Nanobody variants against a halobacterial growth inhibitor

The target was the growth inhibitor from Halobacteria, with the sequence: MEPERGDVVRSHDPFKLGTEKQRPWLIVSNETHPFDGEQFLAVAVSTKQYDRSLPLRSDVWEVGGVPCESFVSPWAVHSPRREDLIAWQGRVTESFIERVIDELKRYLG

The starting nanobody, numbered sequentially like the target, was: QVQLVESGGALVQPGGSLRLSCAASGFISKYHSDRWYRQAPGKEREWVAGINSGGNYTKYEDSVKGRFTISRDDARNTVYLQMNSLKPEDTAVYYCAKVEIGRRYSKETYWGQGTQVTVSS

Predicted starting complex, target first:
Amino acid sequence: MEPERGDVVRSHDPFKLGTEKQRPWLIVSNETHPFDGEQFLAVAVSTKQYDRSLPLRSDVWEVGGVPCESFVSPWAVHSPRREDLIAWQGRVTESFIERVIDELKRYLG
Amino acid sequence: QVQLVESGGALVQPGGSLRLSCAASGFISKYHSDRWYRQAPGKEREWVAGINSGGNYTKYEDSVKGRFTISRDDARNTVYLQMNSLKPEDTAVYYCAKVEIGRRYSKETYWGQGTQVTVSS
């Protein structure tokens, strides 16, 4: 599996060792990542809405979607590896990924 | 060179059921969705249902929710549309499609030739 910016992928939860629980992640890194294709930057997707979460409404998907109402947390950054990715969920629109990245940049200065 | 062939279209009475099949050949990446569309005479083709290549997400047009079910059989490389409680307004040519999304938002859509569904007394 070789996702790119805008892909939503499922992976094992990195904070729940010894569990088979999966979590969706939105890939935000592009081809300039020094290990692109093997490692990525991603932000969490959750069914819980927090302040500043971005809703994954049906109109923000190019292809695919999520079965439950979900939200992107632009501050919840993780660096998944290719081998930890399990399934592709879909691709969000370019406008939506740009909004997510703009929000993430606000938290990094 | 992805090829899609629909089958299973027929004439049925209102309230009846049909299962459409979409057999695929050729290579397509893991980054695609399978979709059914339909086109009634004199109308534009409209989306009916979709399922991701992983089988982990399905979506339906409102008028078919609860009546139609899309599914995949990866071993047979086939996508199905189970249609129950059919109504005259479901009369249309049904097309399967695969929408592949590639790098930098490139898209390719592959279409079948269609199968006729007619719902009348």
């Amino acid at each position: 599996m070789e996702p790119e910016r805008g892909d939503v992928v499922r992976s094992h939860d990195p904070f729940k060792l010894g569990t088979e629980k999966q979590r969706p992640w939105l890939i935000v890194s592009n081809e300039t990542h020094p290990f692109d294709g093997e490692q990525f930057l991603a932000v969490a997707v959750s069914t819980k809405q927090y302040d500043r979460s971005l809703p994954l409404r049906s109109d923000v998907w190019e292809v695919g979607g999520v079965p439950c109402e979900s939200f992107v947390s632009p501050w919840a950054v993780h660096s998944p590896r290719r081998e930890d990715l399990i399934a592709w969920q879909g691709r969000v629109t370019e406008s939506f990924i740009e909004r997510v990245i703009d929000e993430l940049k606000r938290y990094l200065g | 060179q992805v090829q899609l062939v629909e089958s299973g279209g027929a004439l049925v009475q209102p309230g009846g059921s049909l299962r459409l099949s979409c057999a695929a050949s050729g290579f397509i990446s893991k980054y695609h969705s399978d979709r059914w569309y339909r086109q009634a005479p004199g109308k534009e083709r409209e989306w009916v249902a979709g399922i991701n290549s992983g089988g982990n997400y399905t979506k339906y047009e409102d008028s078919v929710k609860g009546r139609f079910t899309i599914s995949r059989d990866d071993a047979r490389n086939t996508v199905y549309l189970q249609m129950n409680s059919l109504k005259p307004e479901d009369t249309a040519v049904y097309y399967c499609a695969k929408v592949e999304i590639g790098r930098r938002y490139s898209k390719e859509t592959y279409w079948g030739q269609g199968t006729q569904v007619t719902v009348s007394s």

All structures and outcomes described here were computed predictions, and none was measured in the laboratory.

The first step, R104F in the binder's CDR3, was predicted to be severely damaging. R104 had formed a salt bridge with target E31 and, through its backbone, a hydrogen bond to target E4. With phenylalanine there, the nanobody could no longer be placed reliably on the target. A neutral ring cannot pair with a carboxylate, so the lost charge was a plausible cause. The starting design remained the incumbent, the best design so far and the basis for the next variant.

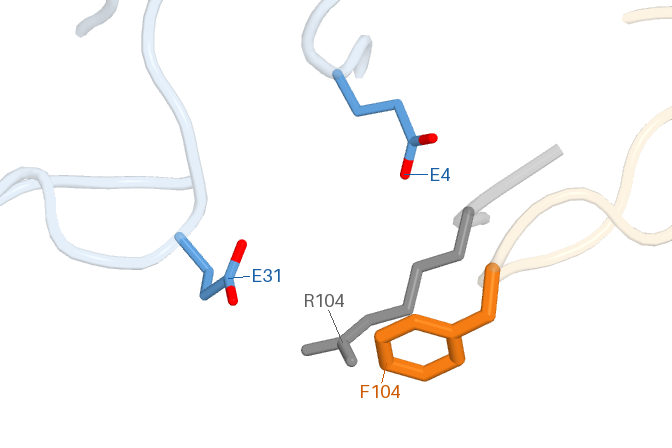
R104F laid onto the earlier design's pose, with the old side chain in gray, the new one in orange and target E4 and E31 in blue. Here and below, any dashes link polar atoms that lie close in one sampled model; the discussion ignores those that don't recur across predictions.

Step 2, Y31F + N52D + S53R, was also predicted to do heavy damage. In CDR1, Y31 had rested against target M1, E2 and W88 and hydrogen-bonded to the E2 backbone. In CDR2, N52 had bonded to the backbone of target Q89, while S53 only grazed target W88. The mutations removed a hydroxyl, turned an amide into an acid and added a long cation. No dependable complex emerged, and the blame could not be divided among them.

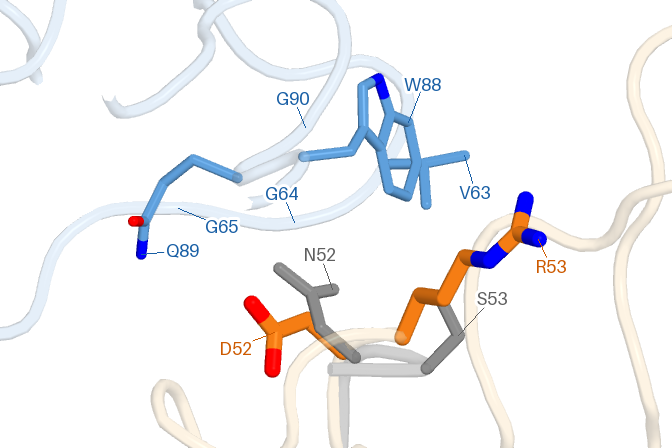
N52D and S53R laid onto the earlier design's pose, with target V63 to G65 and W88 to G90.

In step 3, R104Y was predicted to be strongly damaging. The binding mode became uncertain, leaving no trustworthy view of the new side chain. Tyrosine can donate a hydrogen bond, unlike phenylalanine, but is equally unable to form the salt bridge to target E31. The two aromatic variants suggested that, in this design, the position needed the charge or the flexible reach of arginine.

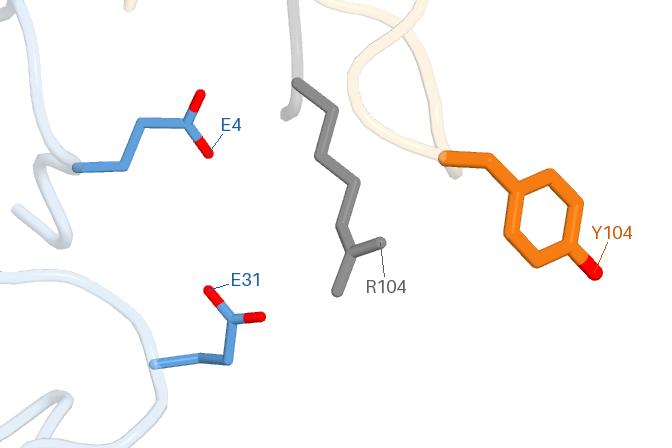
R104Y superposed on the earlier design's pose, beside target E4 and E31.

K30S, the CDR1 mutation of step 4, was predicted to be advantageous and gave the new incumbent. Lysine and serine both made only marginal contact with target W88, so the contacts did not explain the gain.

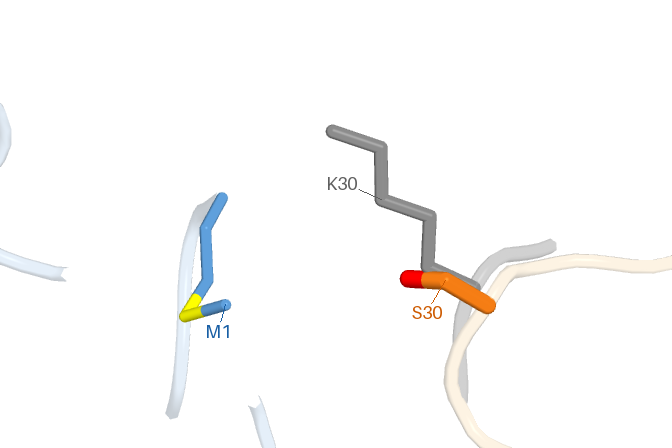
K30S, shown with target M1.

Step 5 introduced Y105F, for which the prediction was severe damage. In the incumbent, this CDR3 tyrosine lay against target E62 and the stretch from R91 to E94, and hydrogen-bonded to the backbone of target V92. Phenylalanine keeps the ring and lacks only the hydroxyl, yet the variant had no credible position on the target. The hydroxyl therefore appeared important, probably because its bond to the main chain held the ring in place.

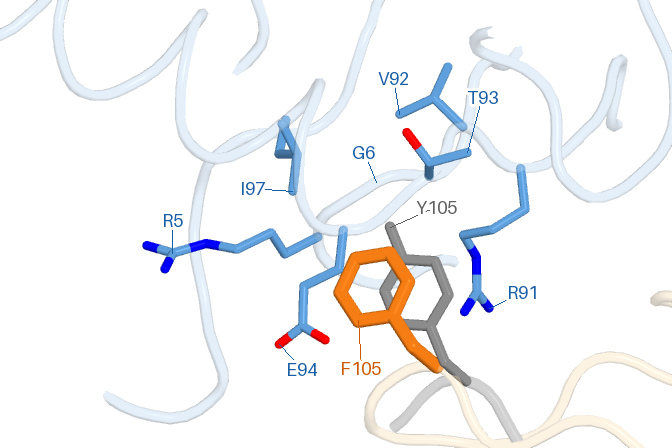
Y105F among target R5, G6, R91 to E94 and I97.

The prediction for R103G in step 6 was likewise one of heavy damage. R103, in CDR3, had formed a salt bridge with target E4, and after the mutation the complex was poorly defined. Glycine removes the charge and also frees the backbone, so the cause may have been the missing ion pair, a looser loop or both.

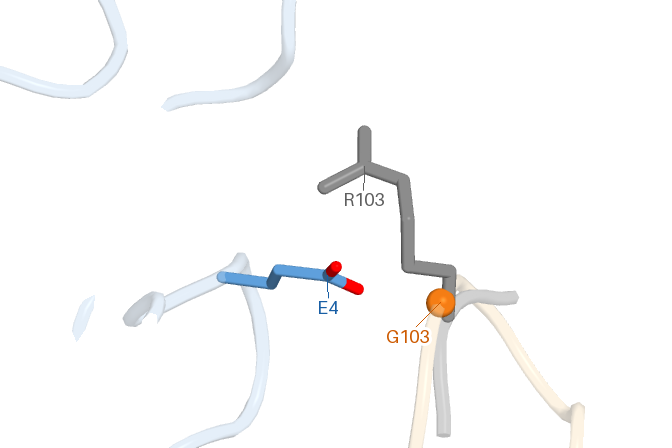
R103G, shown with target E4.

At step 7, S30I was predicted to be advantageous, and the isoleucine was carried forward. Like the serine before it, it merely brushed target W88, and again the contacts offered no reason for the improvement. With a small polar residue and a branched hydrophobic one each bettering its predecessor, position 30 seemed to be a permissive site at the rim of the interface.

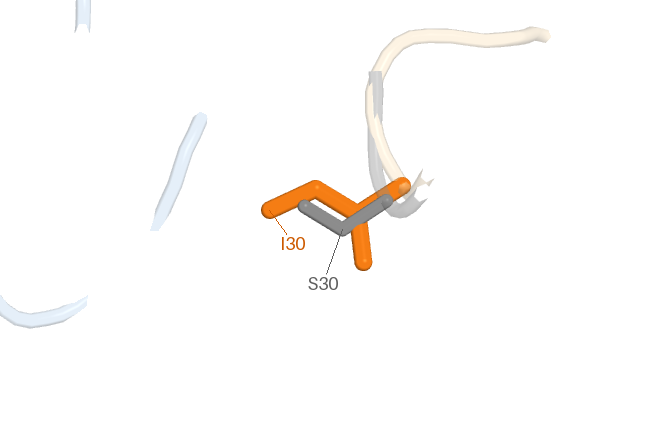
S30I, with no target residue close enough to be drawn.

Step 8 made the CDR2 mutation Y57R, which was predicted to be highly damaging. The tyrosine had lain along target G64, G65, V66 and P67, whereas the arginine variant found no convincing fit. Consecutive glycines leave the main chain exposed, and together with valine and proline they offer an uncharged surface that suits a flat ring. A flexible cation was presumably a poor substitute there.

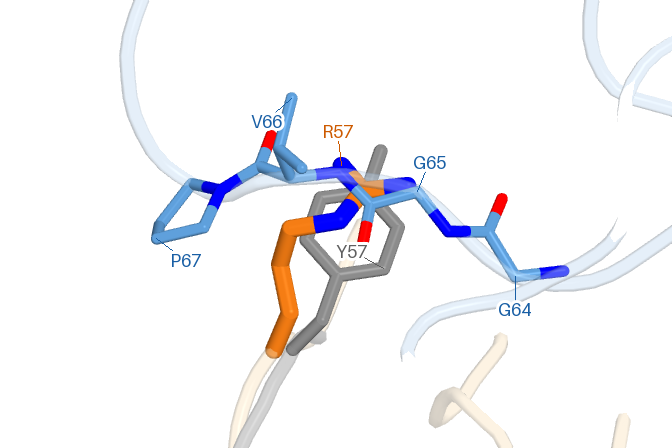
Y57R laid onto the earlier design's pose, alongside target G64 to P67.

The combination I30F + Y31D + Y57N, in step 9, was predicted to cause severe damage. I30 had been peripheral, but Y31 had leaned on target W88 and bonded to the backbone of target E2, and Y57 had covered target G64 to P67. Both tyrosines gave way to short polar residues, and the aspartate would have brought negative charge toward the target's acidic N-terminal segment. Any of the mutations could have contributed, and the resulting structure was too uncertain to distinguish them.

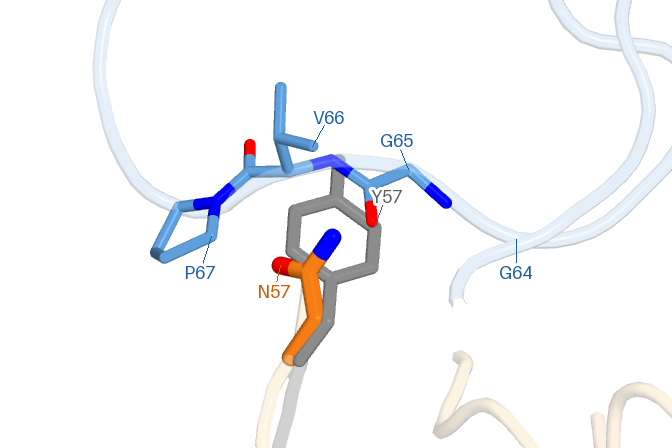
Y57N superposed on the earlier design's pose, with target G64, G65, V66 and P67.

Step 10 combined Y31F + H32Y + Y105P and was strongly damaging in the prediction. Y31 lost the hydroxyl that probably made its bond to target E2, while H32, which had lightly touched target V63 and W88, became larger. Proline at 105 removed the ring that had lain against target R91 to E94 and would also constrain the loop. No reliable arrangement was found. Given step 5, losing Y105 may have been enough, although this variant did not isolate it.

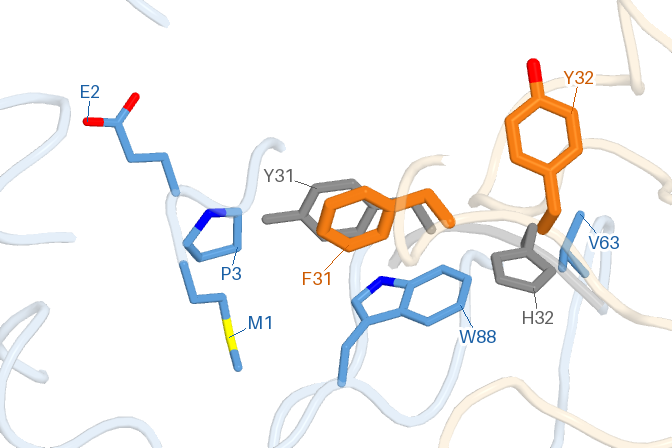
Y31F and H32Y laid onto the earlier design's pose, near target M1 to P3, V63 and W88.

Heavy damage was also predicted for N52Y + S53D + Y105R in step 11. In this incumbent, N52 made only glancing contact with target G64, W88 and Q89, as did S53 with W88, so Y105 had the most to lose. An arginine at 105 might seem suited to the nearby target E62 and E94, but it would be unlikely to reproduce the packing of the ring together with the bond to target V92. The complex was ill defined, and the role of the CDR2 mutations stayed unresolved.

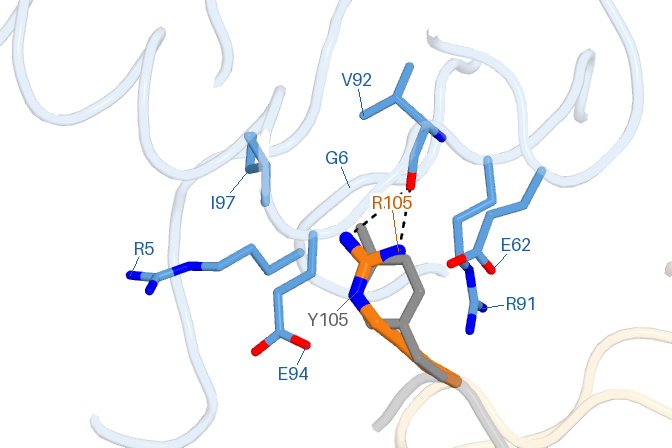
Y105R with target R5, G6, E62, R91, V92, E94 and I97.

Step 12, S33V + G102R + Y105F, was predicted to be very damaging. S33 had scarcely reached target V63 and G64, while the backbone of G102 had hydrogen-bonded to target R91. Arginine in place of that glycine could crowd the close approach and set one positive charge beside another. However, the variant also carried Y105F, which had already unsettled the complex alone, so its doubtful placement said little about the other two mutations.

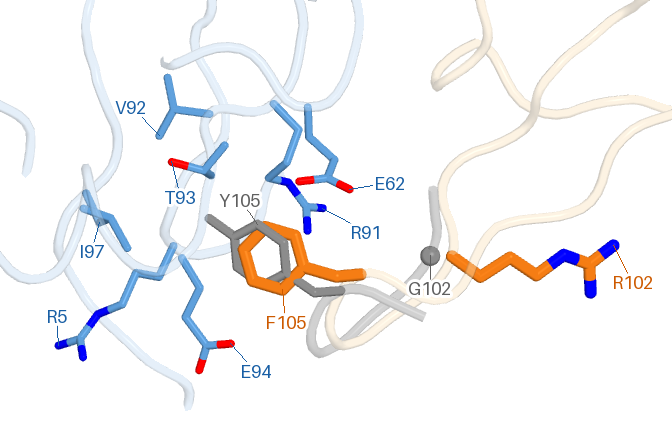
Y105F and G102R with target R5, E62, R91 to E94 and I97.

S53R was made alone in step 13 and was predicted to be severely damaging. The serine had only skimmed target W88, so little direct contact was at stake, yet the nanobody no longer had a well-defined position. The likeliest inference was a lack of room for arginine beside the target strand carrying W88. This mutation could by itself have accounted for step 2, although that did not clear Y31F or N52D.

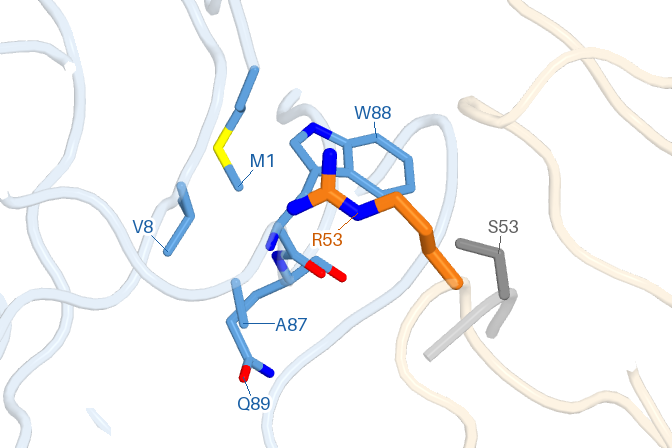
S53R laid onto the earlier design's pose, with target M1, V8 and A87 to Q89.

In step 14, Y105V was predicted to damage the design greatly. Valine is hydrophobic, but it is too short to span the surface that tyrosine covered, from target E62 to R91 through E94, and its side chain cannot bond to the backbone of target V92. As with phenylalanine, no trustworthy complex resulted, which implied that hydrophobicity alone did not satisfy this site.

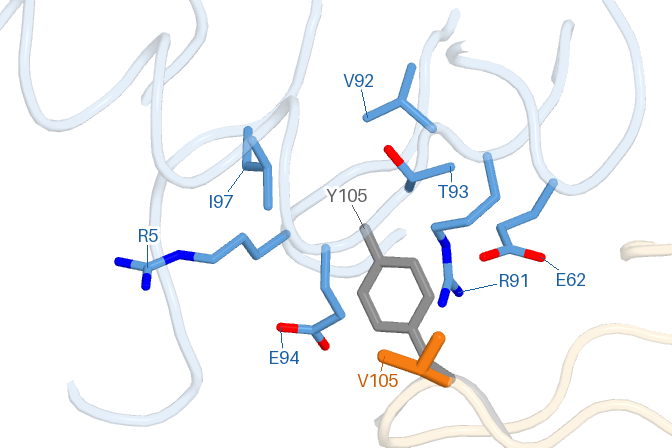
Y105V among target R5, E62, R91 to E94 and I97.

Step 15 brought together H32Y + R104F + Y105E, with a strongly damaging predicted effect. H32 had contributed little contact, but the other mutations removed the salt bridge to target E31 and replaced the tyrosine ring with an acid near target E62 and E94. Repulsion there was plausible, though the structure was too uncertain to show it. R104F had been damaging alone in the starting design, and H32Y could not be judged separately.

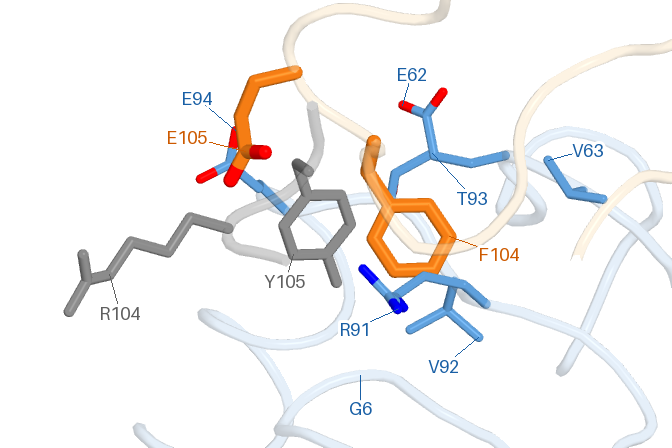
Y105E and R104F superposed on the earlier design's pose, with target G6, E62, V63 and R91 to E94.

Step 16, I30S + Y31R + S33M, was predicted to be advantageous and replaced the incumbent. R31 kept the tyrosine's hydrogen bond to the backbone of target E2 and its packing against W88, and added contact with target E4 and D7, including a salt bridge to E4. This acidic patch may have offset the closeness of the like-charged target R91. M33 settled against target V63 and G64, which serine had hardly reached, while S30 stayed at the margin near target M1 and W88. The new contacts made R31 and M33 plausible contributors, but no variant isolated either.

The interface also shifted elsewhere. Binder N52 gained hydrogen bonds to the backbone of target W88 and Q89, and binder G54 formed a main-chain bond with the W88 backbone. In exchange, Y57 lost its packing against target P67, and R104 its backbone bond to target E4.

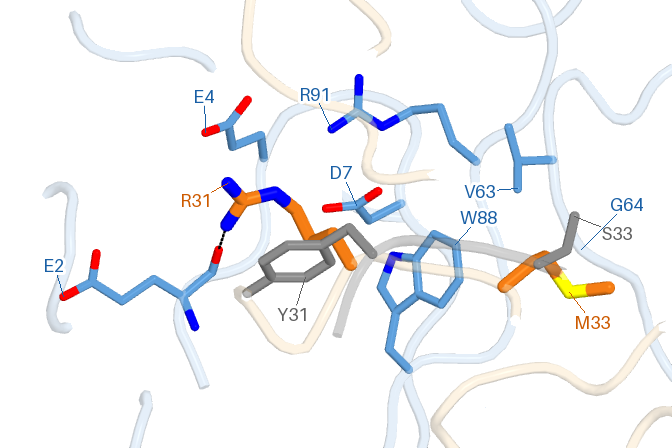
Y31R and S33M with target E2, E4, D7, V63, G64, W88 and R91.

This variant was the best overall. It differed from the start by K30S + Y31R + S33M, ranked far above it and had a confidently predicted interface. Its sequence was: QVQLVESGGALVQPGGSLRLSCAASGFISSRHMDRWYRQAPGKEREWVAGINSGGNYTKYEDSVKGRFTISRDDARNTVYLQMNSLKPEDTAVYYCAKVEIGRRYSKETYWGQGTQVTVSS

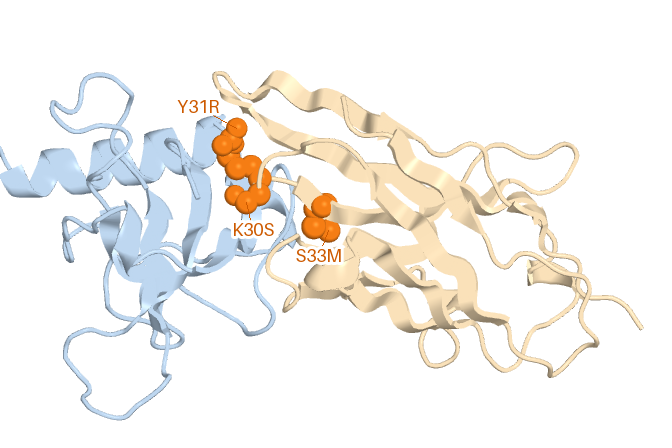
The whole final complex, with the target in pale blue, the binder in pale orange and the side chains that differ from the start as orange spheres.

Taken together, the predictions favored a binder whose CDR3 lay closely against the target around R91. Tyrosine at 105 supplied both a ring for packing and a hydrogen bond to the backbone of target V92. Beside it, the backbone of G102 bonded to target R91, and the hydrophobic I101, which was never varied, rested against target E62, V63, W88 and R91. The predictions also favored positive side chains facing the target's acids. In the final design, binder R31 paired with target E4, R103 with target E31 and D36, and K107 with target E62. Arginine was preferred to aromatic residues at 104 as well, although R103 ultimately made the contacts first seen there.

Outside CDR3, the favored design had an aromatic ring at 57 over target G64 to V66, a long hydrophobic side chain at 33 against target V63 and G64, and compact residues at 52 to 54, where CDR2 hydrogen-bonded to the backbone of target W88 and Q89. Position 30 accepted either serine or isoleucine. The predictions argued against replacing Y105, even with phenylalanine, against removing the arginines at 103 and 104, and against arginine at 53 or 57. Added positive charge appeared useful only where the target offered both an acidic partner and room to reach it.